A helical surface that mixes greasy side chains with charged ones poses a chemical problem: a binder must cover the hydrocarbon without stranding a charge or a hydrogen-bonding group away from water. Here that surface belongs to an HPt domain-containing protein from Rhodobacterales, and the binder is a nanobody. Every structure and outcome below comes from a computer prediction, not a laboratory measurement.

Target sequence: MEVPMLDRRQIERLRSDLGHAELKKIANLFAAEARETLATLSTERDPDHRDMHLHGLCGSARTLGLSSLAAACQRGESAAELGRRVEQSLAAFAALTRVR

Starting nanobody: EVQLVESGGGLVEAGGSLRLSCVASGLTEYIQSSAWFRQVPGQEREFVSHIRSDDGITYYADSVKGRFTISRDNAKNAMYLQMNELKPDDTAVYYCAANLLALSGPGSPRFYAFWGQGTQVTVSS

Modelled complex:
Amino acid sequence: MEVPMLDRRQIERLRSDLGHAELKKIANLFAAEARETLATLSTERDPDHRDMHLHGLCGSARTLGLSSLAAACQRGESAAELGRRVEQSLAAFAALTRVR
Amino acid sequence: EVQLVESGGGLVEAGGSLRLSCVASGLTEYIQSSAWFRQVPGQEREFVSHIRSDDGITYYADSVKGRFTISRDNAKNAMYLQMNELKPDDTAVYYCAANLLALSGPGSPRFYAFWGQGTQVTVSS
Repeated sequence: MEVPMLDRRQIERLRSDLGHAELKKIANLFAAEARETLATLSTERDPDHRDMHLHGLCGSARTLGLSSLAAACQRGESAAELGRRVEQSLAAFAALTRVR
Repeated sequence: EVQLVESGGGLVEAGGSLRLSCVASGLTEYIQSSAWFRQVPGQEREFVSHIRSDDGITYYADSVKGRFTISRDNAKNAMYLQMNELKPDDTAVYYCAANLLALSGPGSPRFYAFWGQGTQVTVSS
């Protein structure tokens, strides 16, 4: 079964509970950390450190309702593929959560 | 919104102990990362310790490793910093910080979305 790009129910819950300004702030922090994590993954050789980074990225993606990205992290896709998914997911998230 | 309130600071002699508490209110079920930072006037905030909610993994700054212990009590929405063998160099304002994201490492202050107002710890020689 195909995993949707976004978990709309989770995102709507976040929007309702946090409000727009805080949700936008959290999404911007996610973007920054995800990019740092992926840069680290591209050069990290220690399997335990790699797993720790992927676990964090996966958890953050689940929290923001980035369902496809979370699934890709769990499958262990490459840093390059995860990078593309991060950008696609953030674009979709921004479009879904745009005010007015 | 998430609000964080620190307590437990004070004056203590070198070699003594203190336990800091950080109580969260609001949307606490969303918190995935919790941390302590400290700041001496005129300096940037310094990472002290971090705990992840989902797997309980902890991180410590080298300067406090072995002396400080971070822990969390989910039932009370509280995070603690047990500080033992305190040194004058530990004197600072201690801040708790939190994020809804499961941060992958100690991180810099810029990665934390929510902050308390701080509690003063003073260690006399």

Residues are numbered sequentially along each chain, without an antibody numbering scheme. Each round makes substitutions in the nanobody and compares the result with the parent sequence, the best design so far. Only an improvement replaces the parent.

Do Asp54 to Asn and Leu101 to Arg leave predicted binding better or worse? Worse. In the parent, Asp54 in CDR2 hydrogen-bonds to the target's His55, while Leu101 in CDR3 nestles among the target's Ile26, Leu29, Phe30, Ser60 and Leu64. The variant cannot be placed reliably on the target. Burying a charge in that largely hydrophobic pocket is a plausible cause, though neither substitution is tested alone.

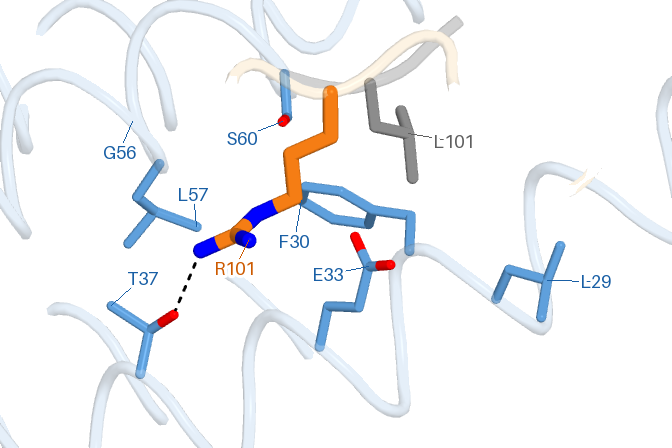
Leu101 to Arg near target Leu29, Phe30 and Ser60, with the old side chain gray, the new one orange and target residues blue. Only one of the repeated predictions is pictured each time, with dashes for its possible hydrogen bonds; the text counts only contacts that most of the models share.

How does modelled binding shift, if at all, with Gly105 to Ser? It shifts upward. The CDR3 glycine has no consistent contact, whereas serine rests against the target's Glu33 and hydrogen-bonds to it through the backbone. Replacing a flexible glycine may steady the loop. The binder's Leu101 also reaches target Thr63, although Tyr30 and Asp54 lose their bonds to target Arg13 and His55. Ser105 joins the parent sequence.

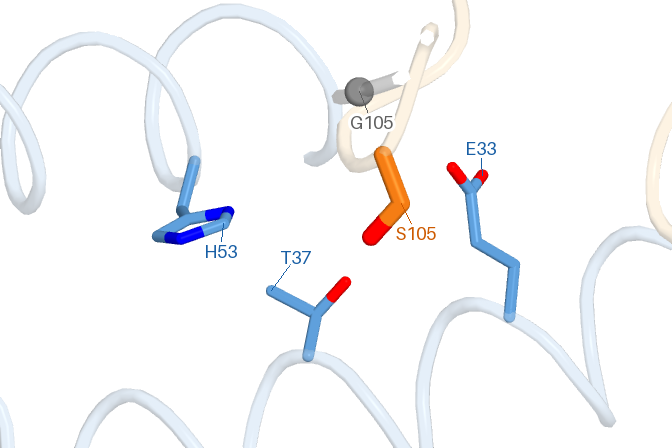
Gly105 to Ser beside target Glu33, Thr37 and His53.

Are Leu27 to Ile and Leu103 to Phe expected to enhance or reduce affinity? They are expected to reduce it. Position 27 in CDR1 trades the target's Leu18 for Asp17, a poorer partner for hydrocarbon. Phe103 lies against target Glu33 as leucine did, but the binder's Ser105 loses its backbone bond to that glutamate. New hydrogen bonds elsewhere apparently do not compensate.

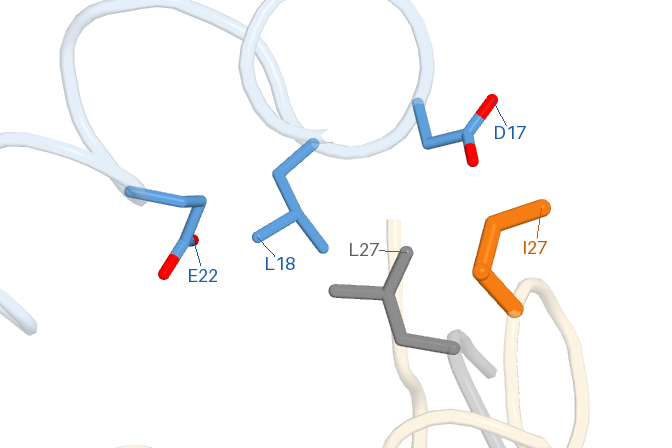
Leu27 to Ile near target Asp17, Leu18 and Glu22.

Is the binder predicted to do better or worse with Tyr59 to Asn, Ser104 to Tyr and Phe114 to Met? Much worse. Ser104 in CDR3 hydrogen-bonds to the target's Glu33, Thr37 and His53. Tyrosine leans on target Met52 and His53 but keeps only the backbone bond to Glu33, suggesting that a small hydroxyl fits this polar niche better. Positions 59 and 114 also let go of target Met52 and Glu22, respectively, so the blame may be shared.

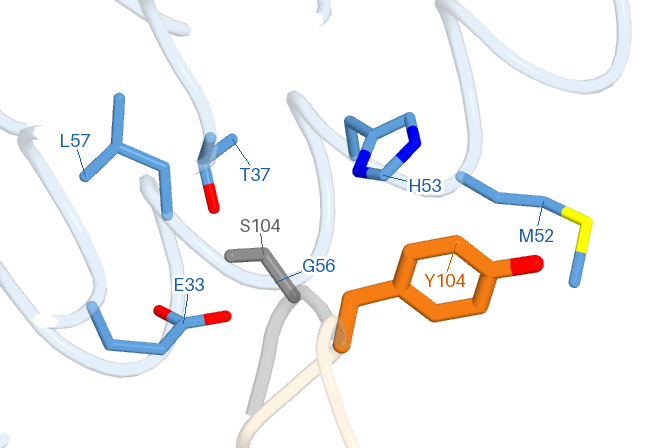
Ser104 to Tyr among target Glu33, Thr37, Met52 and His53.

Which way does computed binding move with Tyr30 to Ser, Asn99 to Asp and Phe114 to Val? Sharply downward. In the parent, Tyr30 in CDR1 touches the target's Leu14 and hydrogen-bonds to Asp17. In CDR3, Asn99 grazes target Leu29 and Phe114 rests on Glu22. Shrinking two aromatic residues while adding a charge near a leucine could all contribute, but the variant yields no dependable arrangement to inspect.

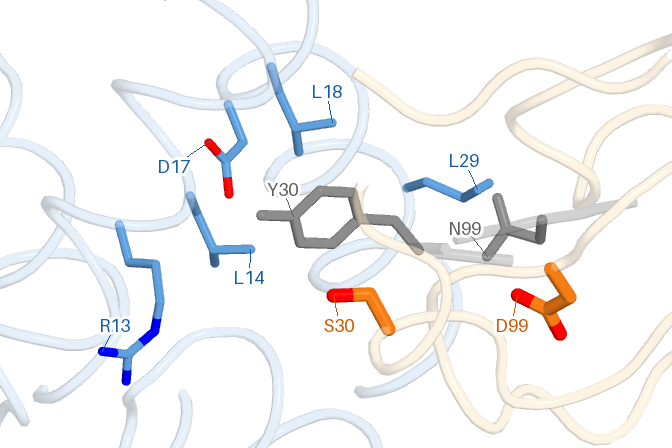
Tyr30 to Ser and Asn99 to Asp near target Leu14, Asp17 and Leu29.

Should we expect Gly107 to Thr and Ser108 to Arg to raise or lower affinity? The prediction is that they raise it. Neither CDR3 position has a lasting contact in the parent, and Thr107 still has none. Arg108, however, forms a salt bridge with the target's Glu36. That charge pairing is the likeliest explanation, though threonine could help by shaping the loop. Both substitutions are carried forward.

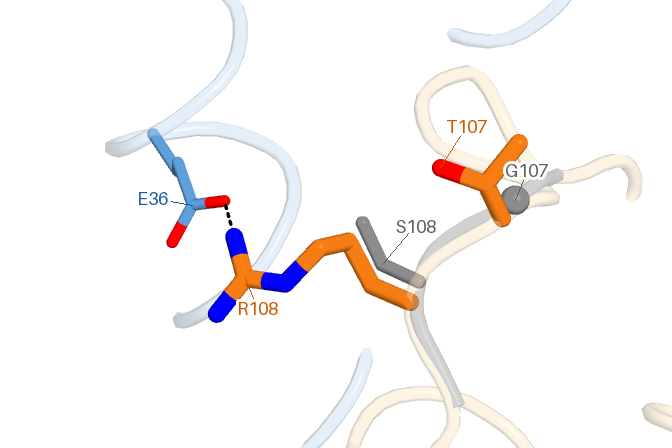
Ser108 to Arg and Gly107 to Thr, with target Glu36.

Does Leu100 to Pro leave the modelled binding better or worse than the parent's? Worse. This CDR3 leucine spans the target's Leu18 and Ile26, while the shorter proline reaches only Ile26. In this parent, the lost hydrophobic contact seems to go unreplaced.

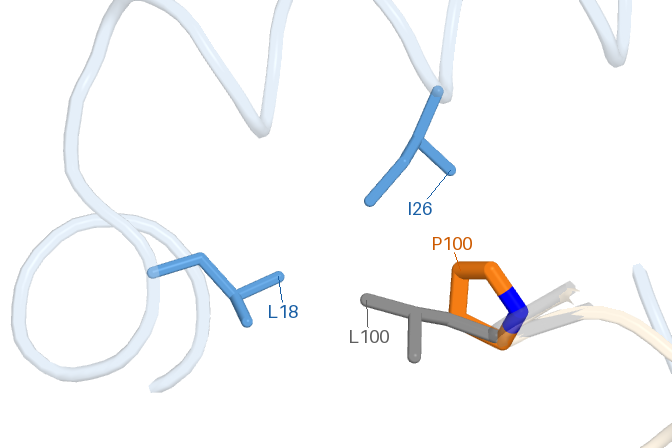
Leu100 to Pro beside target Leu18 and Ile26.

What happens to predicted binding with Ile57 to Thr? It hardly shifts. The CDR2 isoleucine has no regular partner, and threonine only brushes the target's His55. A position this peripheral apparently accepts either side chain, and the parent keeps isoleucine.

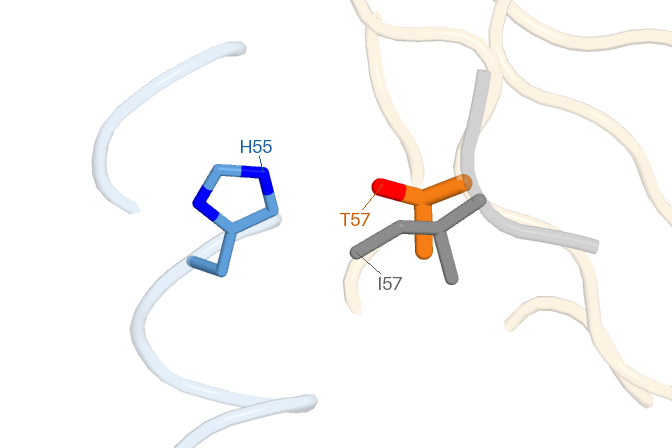
Ile57 to Thr near target His55.

Are Glu29 to Phe, Leu100 to Phe and Ala102 to Asp expected to strengthen or weaken binding? They are expected to do neither. The binder's position 29 stays out of steady contact. Phe100 retains the target's Leu18 and Ile26 and adds Glu22, while Asp102 touches target Gly56 as well as Gly59. The extra contacts bring no clear benefit, although opposing effects could be cancelling. The parent stays.

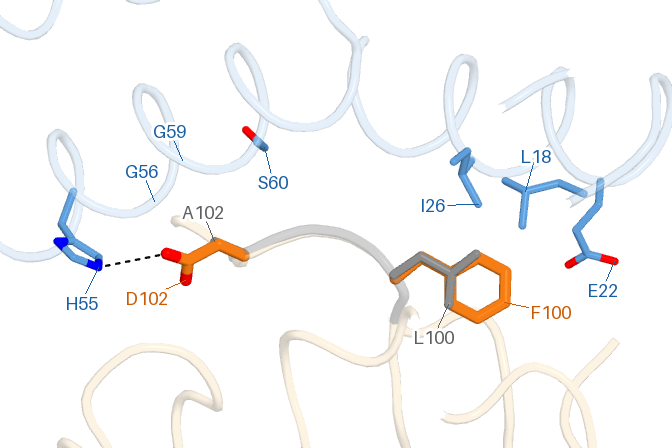
Leu100 to Phe and Ala102 to Asp near target Leu18, Glu22, Ile26, Gly56 and Gly59.

Do Ile57 to Thr and Leu100 to Pro together make predicted binding better or worse? Worse. Thr57 finds no stable partner, and Pro100 again holds the target's Ile26 while giving up Leu18. This agrees with the two single substitutions and points to proline as the cost.

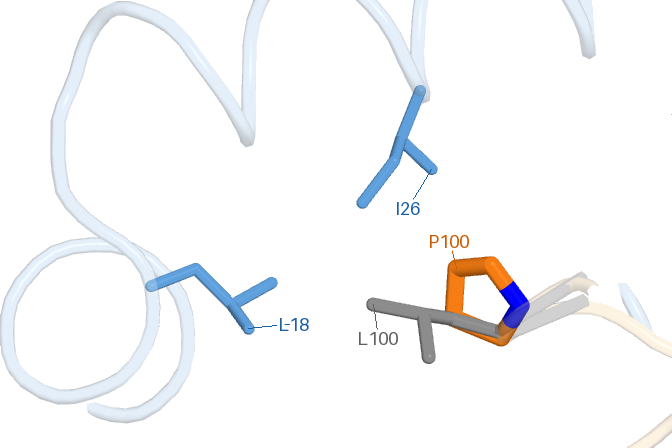
Leu100 to Pro, with target Leu18 and Ile26.

How does computed binding respond to Asp55 to Gln and Leu103 to Tyr? It falls steeply. The immediate contacts change little: position 55 of the binder still skims the target's His55, and position 103 still lies on target Glu33. Elsewhere, the binder's Ser104 loses its backbone bond to target His53, Ser105 no longer sits against Glu33, and Arg52 leaves His55. A bulky ring at 103 may displace the loop, but it is not tested alone.

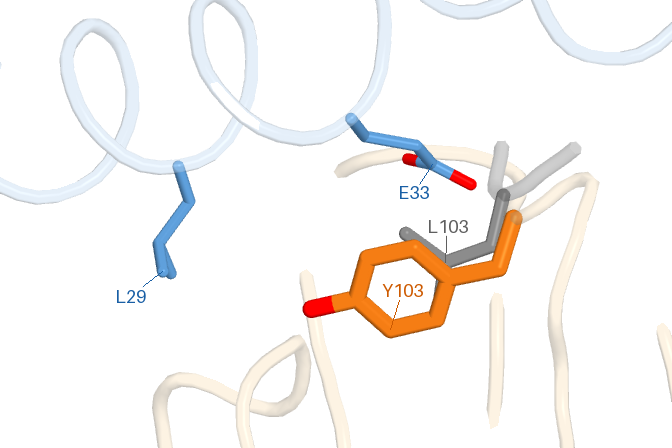
Leu103 to Tyr beside target Leu29 and Glu33.

Are Leu100 to Arg, Ser105 to Lys and Phe111 to Ile likely to enhance or reduce affinity? They are predicted to reduce it greatly. Arg100 keeps leucine's contacts and gains a salt bridge with the target's Glu22. But Lys105 loses serine's hold on target Glu33, and Ile111 makes only glancing contacts where phenylalanine covered target Ala32, Glu33 and Glu36. The binder's Leu101 also slips from target Thr63 and Leu64. One new ion pair seems unable to repay so much lost fit.

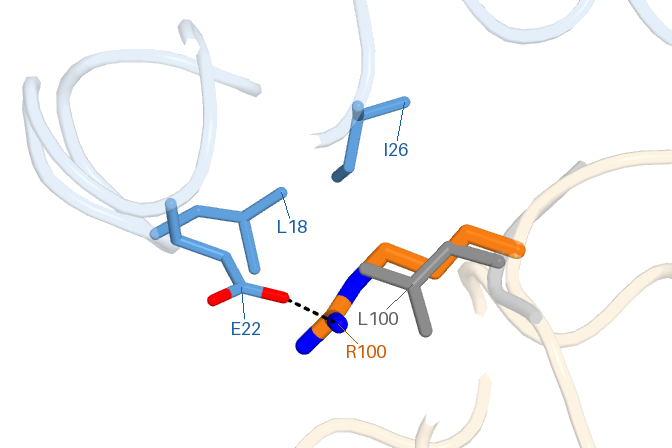
Leu100 to Arg near target Leu18, Glu22 and Ile26.

Does the model rate binding better or worse with Leu100 to Val, Leu101 to Ile and Leu103 to Phe? Far worse. Val100 exchanges the target's Leu18 for Thr63. Ile101 picks up target Leu29 but loses Ile26 and Thr63, and Phe103 stays on Glu33. The binder's Arg52 and Tyr59 also lose their contacts. All three replacements are hydrophobic, so shape probably matters as much as greasiness here.

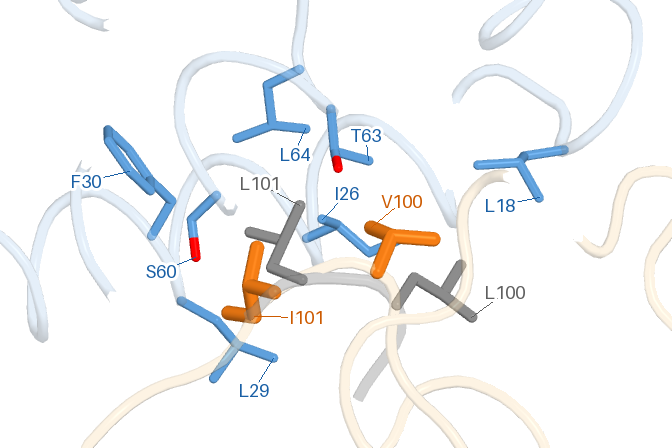
Leu101 to Ile and Leu100 to Val among target Leu18, Ile26, Phe30, Thr63 and Leu64.

Does predicted binding shift with Pro109 to Ala? Not appreciably. Neither residue at this CDR3 position touches the target consistently, and the loop apparently manages without proline's rigidity. The parent is unchanged.

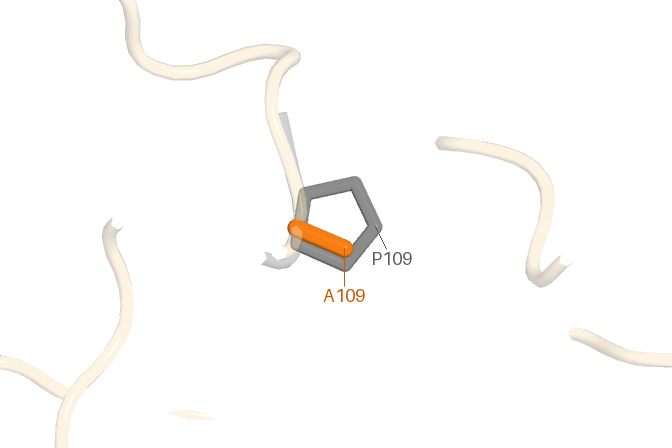
Pro109 to Ala, with no target residue close enough to be drawn.

Are Tyr30 to Arg, Leu100 to Pro and Pro109 to Ala expected to enhance or reduce affinity? They are expected to enhance it greatly. Tyr30's contacts with the target's Asp17 and Leu18 disappear, and Arg30 forms no steady ones. Pro100 touches only target Ile26, and Ala109 has no partner. The visible gain is next door in CDR1, where the backbones of Thr28 and Glu29 and the Thr28 side chain now hydrogen-bond to target Asp17.

Since Pro100 alone is unfavorable and Ala109 alone is neutral, Arg30 may be letting CDR1 settle differently, perhaps helped by its positive charge near an acidic surface. It is never tested alone, so the benefit could require the combination. All three enter the parent sequence.

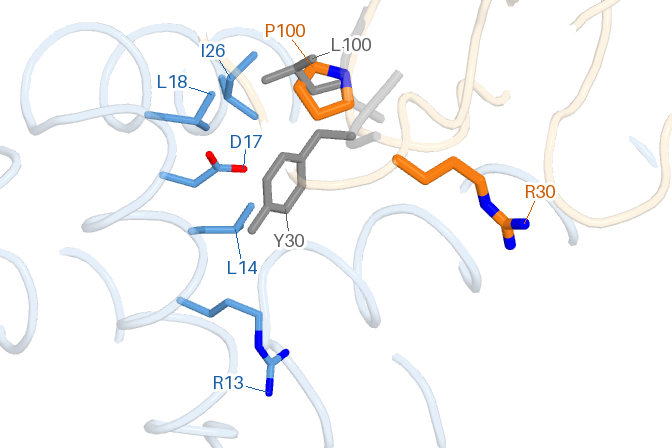
Leu100 to Pro and Tyr30 to Arg near target Arg13, Asp17, Leu18 and Ile26.

Do Ser104 to Arg and Ser105 to Tyr leave predicted binding better or worse? Worse. Arg104 still bonds to the target's His53 and, through its backbone, to Glu33, but serine's side-chain bonds to Glu33 and Thr37 are gone. Tyr105 keeps its backbone bond and extends to target Glu36, Thr37 and Thr40. That added reach apparently cannot replace the compact serine network.

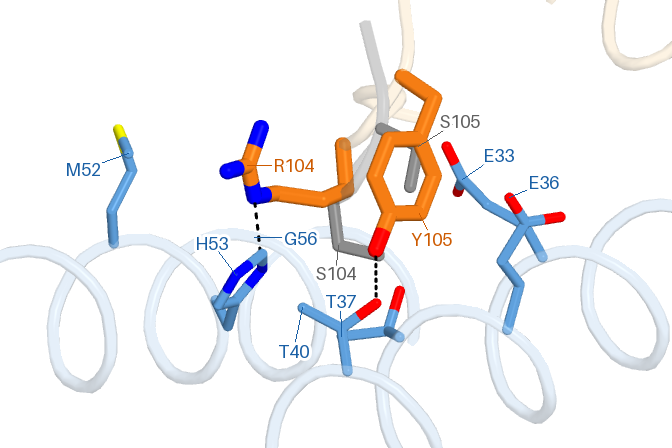
Ser104 to Arg and Ser105 to Tyr near target Glu33, Thr37, Thr40 and His53.

The best design overall therefore carries Arg30, Pro100, Ser105, Thr107, Arg108 and Ala109. It is predicted to bind far better than the starting nanobody, with a confidently modelled interface.

Final nanobody: EVQLVESGGGLVEAGGSLRLSCVASGLTERIQSSAWFRQVPGQEREFVSHIRSDDGITYYADSVKGRFTISRDNAKNAMYLQMNELKPDDTAVYYCAANPLALSSPTRARFYAFWGQGTQVTVSS

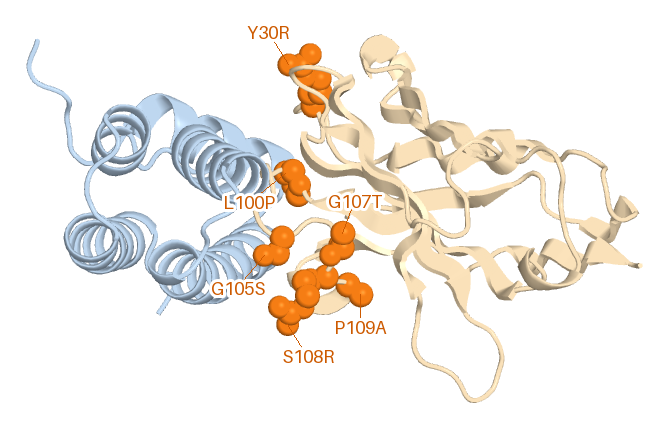
The final complex, with the target pale blue, the binder pale orange and the side chains that differ from the start as orange spheres.

The predictions favor an interface carried mainly by CDR3. They favor leucine at binder position 101, in the pocket formed by the target's Ile26, Phe30, Ser60, Thr63 and Leu64. Small serines at 104 and 105 bond to target Glu33, with Ser104 also reaching Thr37 and His53. Arginines at 108 and 110 pair with target Glu36, and phenylalanines at 111 and 114 cover the neighboring helical surface. In CDR1, Leu27 rests on target Leu18, while Thr28 and Glu29 hydrogen-bond to Asp17 and Glu29 pairs with Arg13.

The modelled results argue against charge or branching near the backbone at binder position 101, aromatic rings at 103, large side chains at 104 and 105, and smaller ones at 111 and 114, although all these warnings come from combined substitutions. Positions 57 and 109 tolerate the changes tried. Proline at 100 is favored only in the company of Arg30 and Ala109, so those three are best kept together.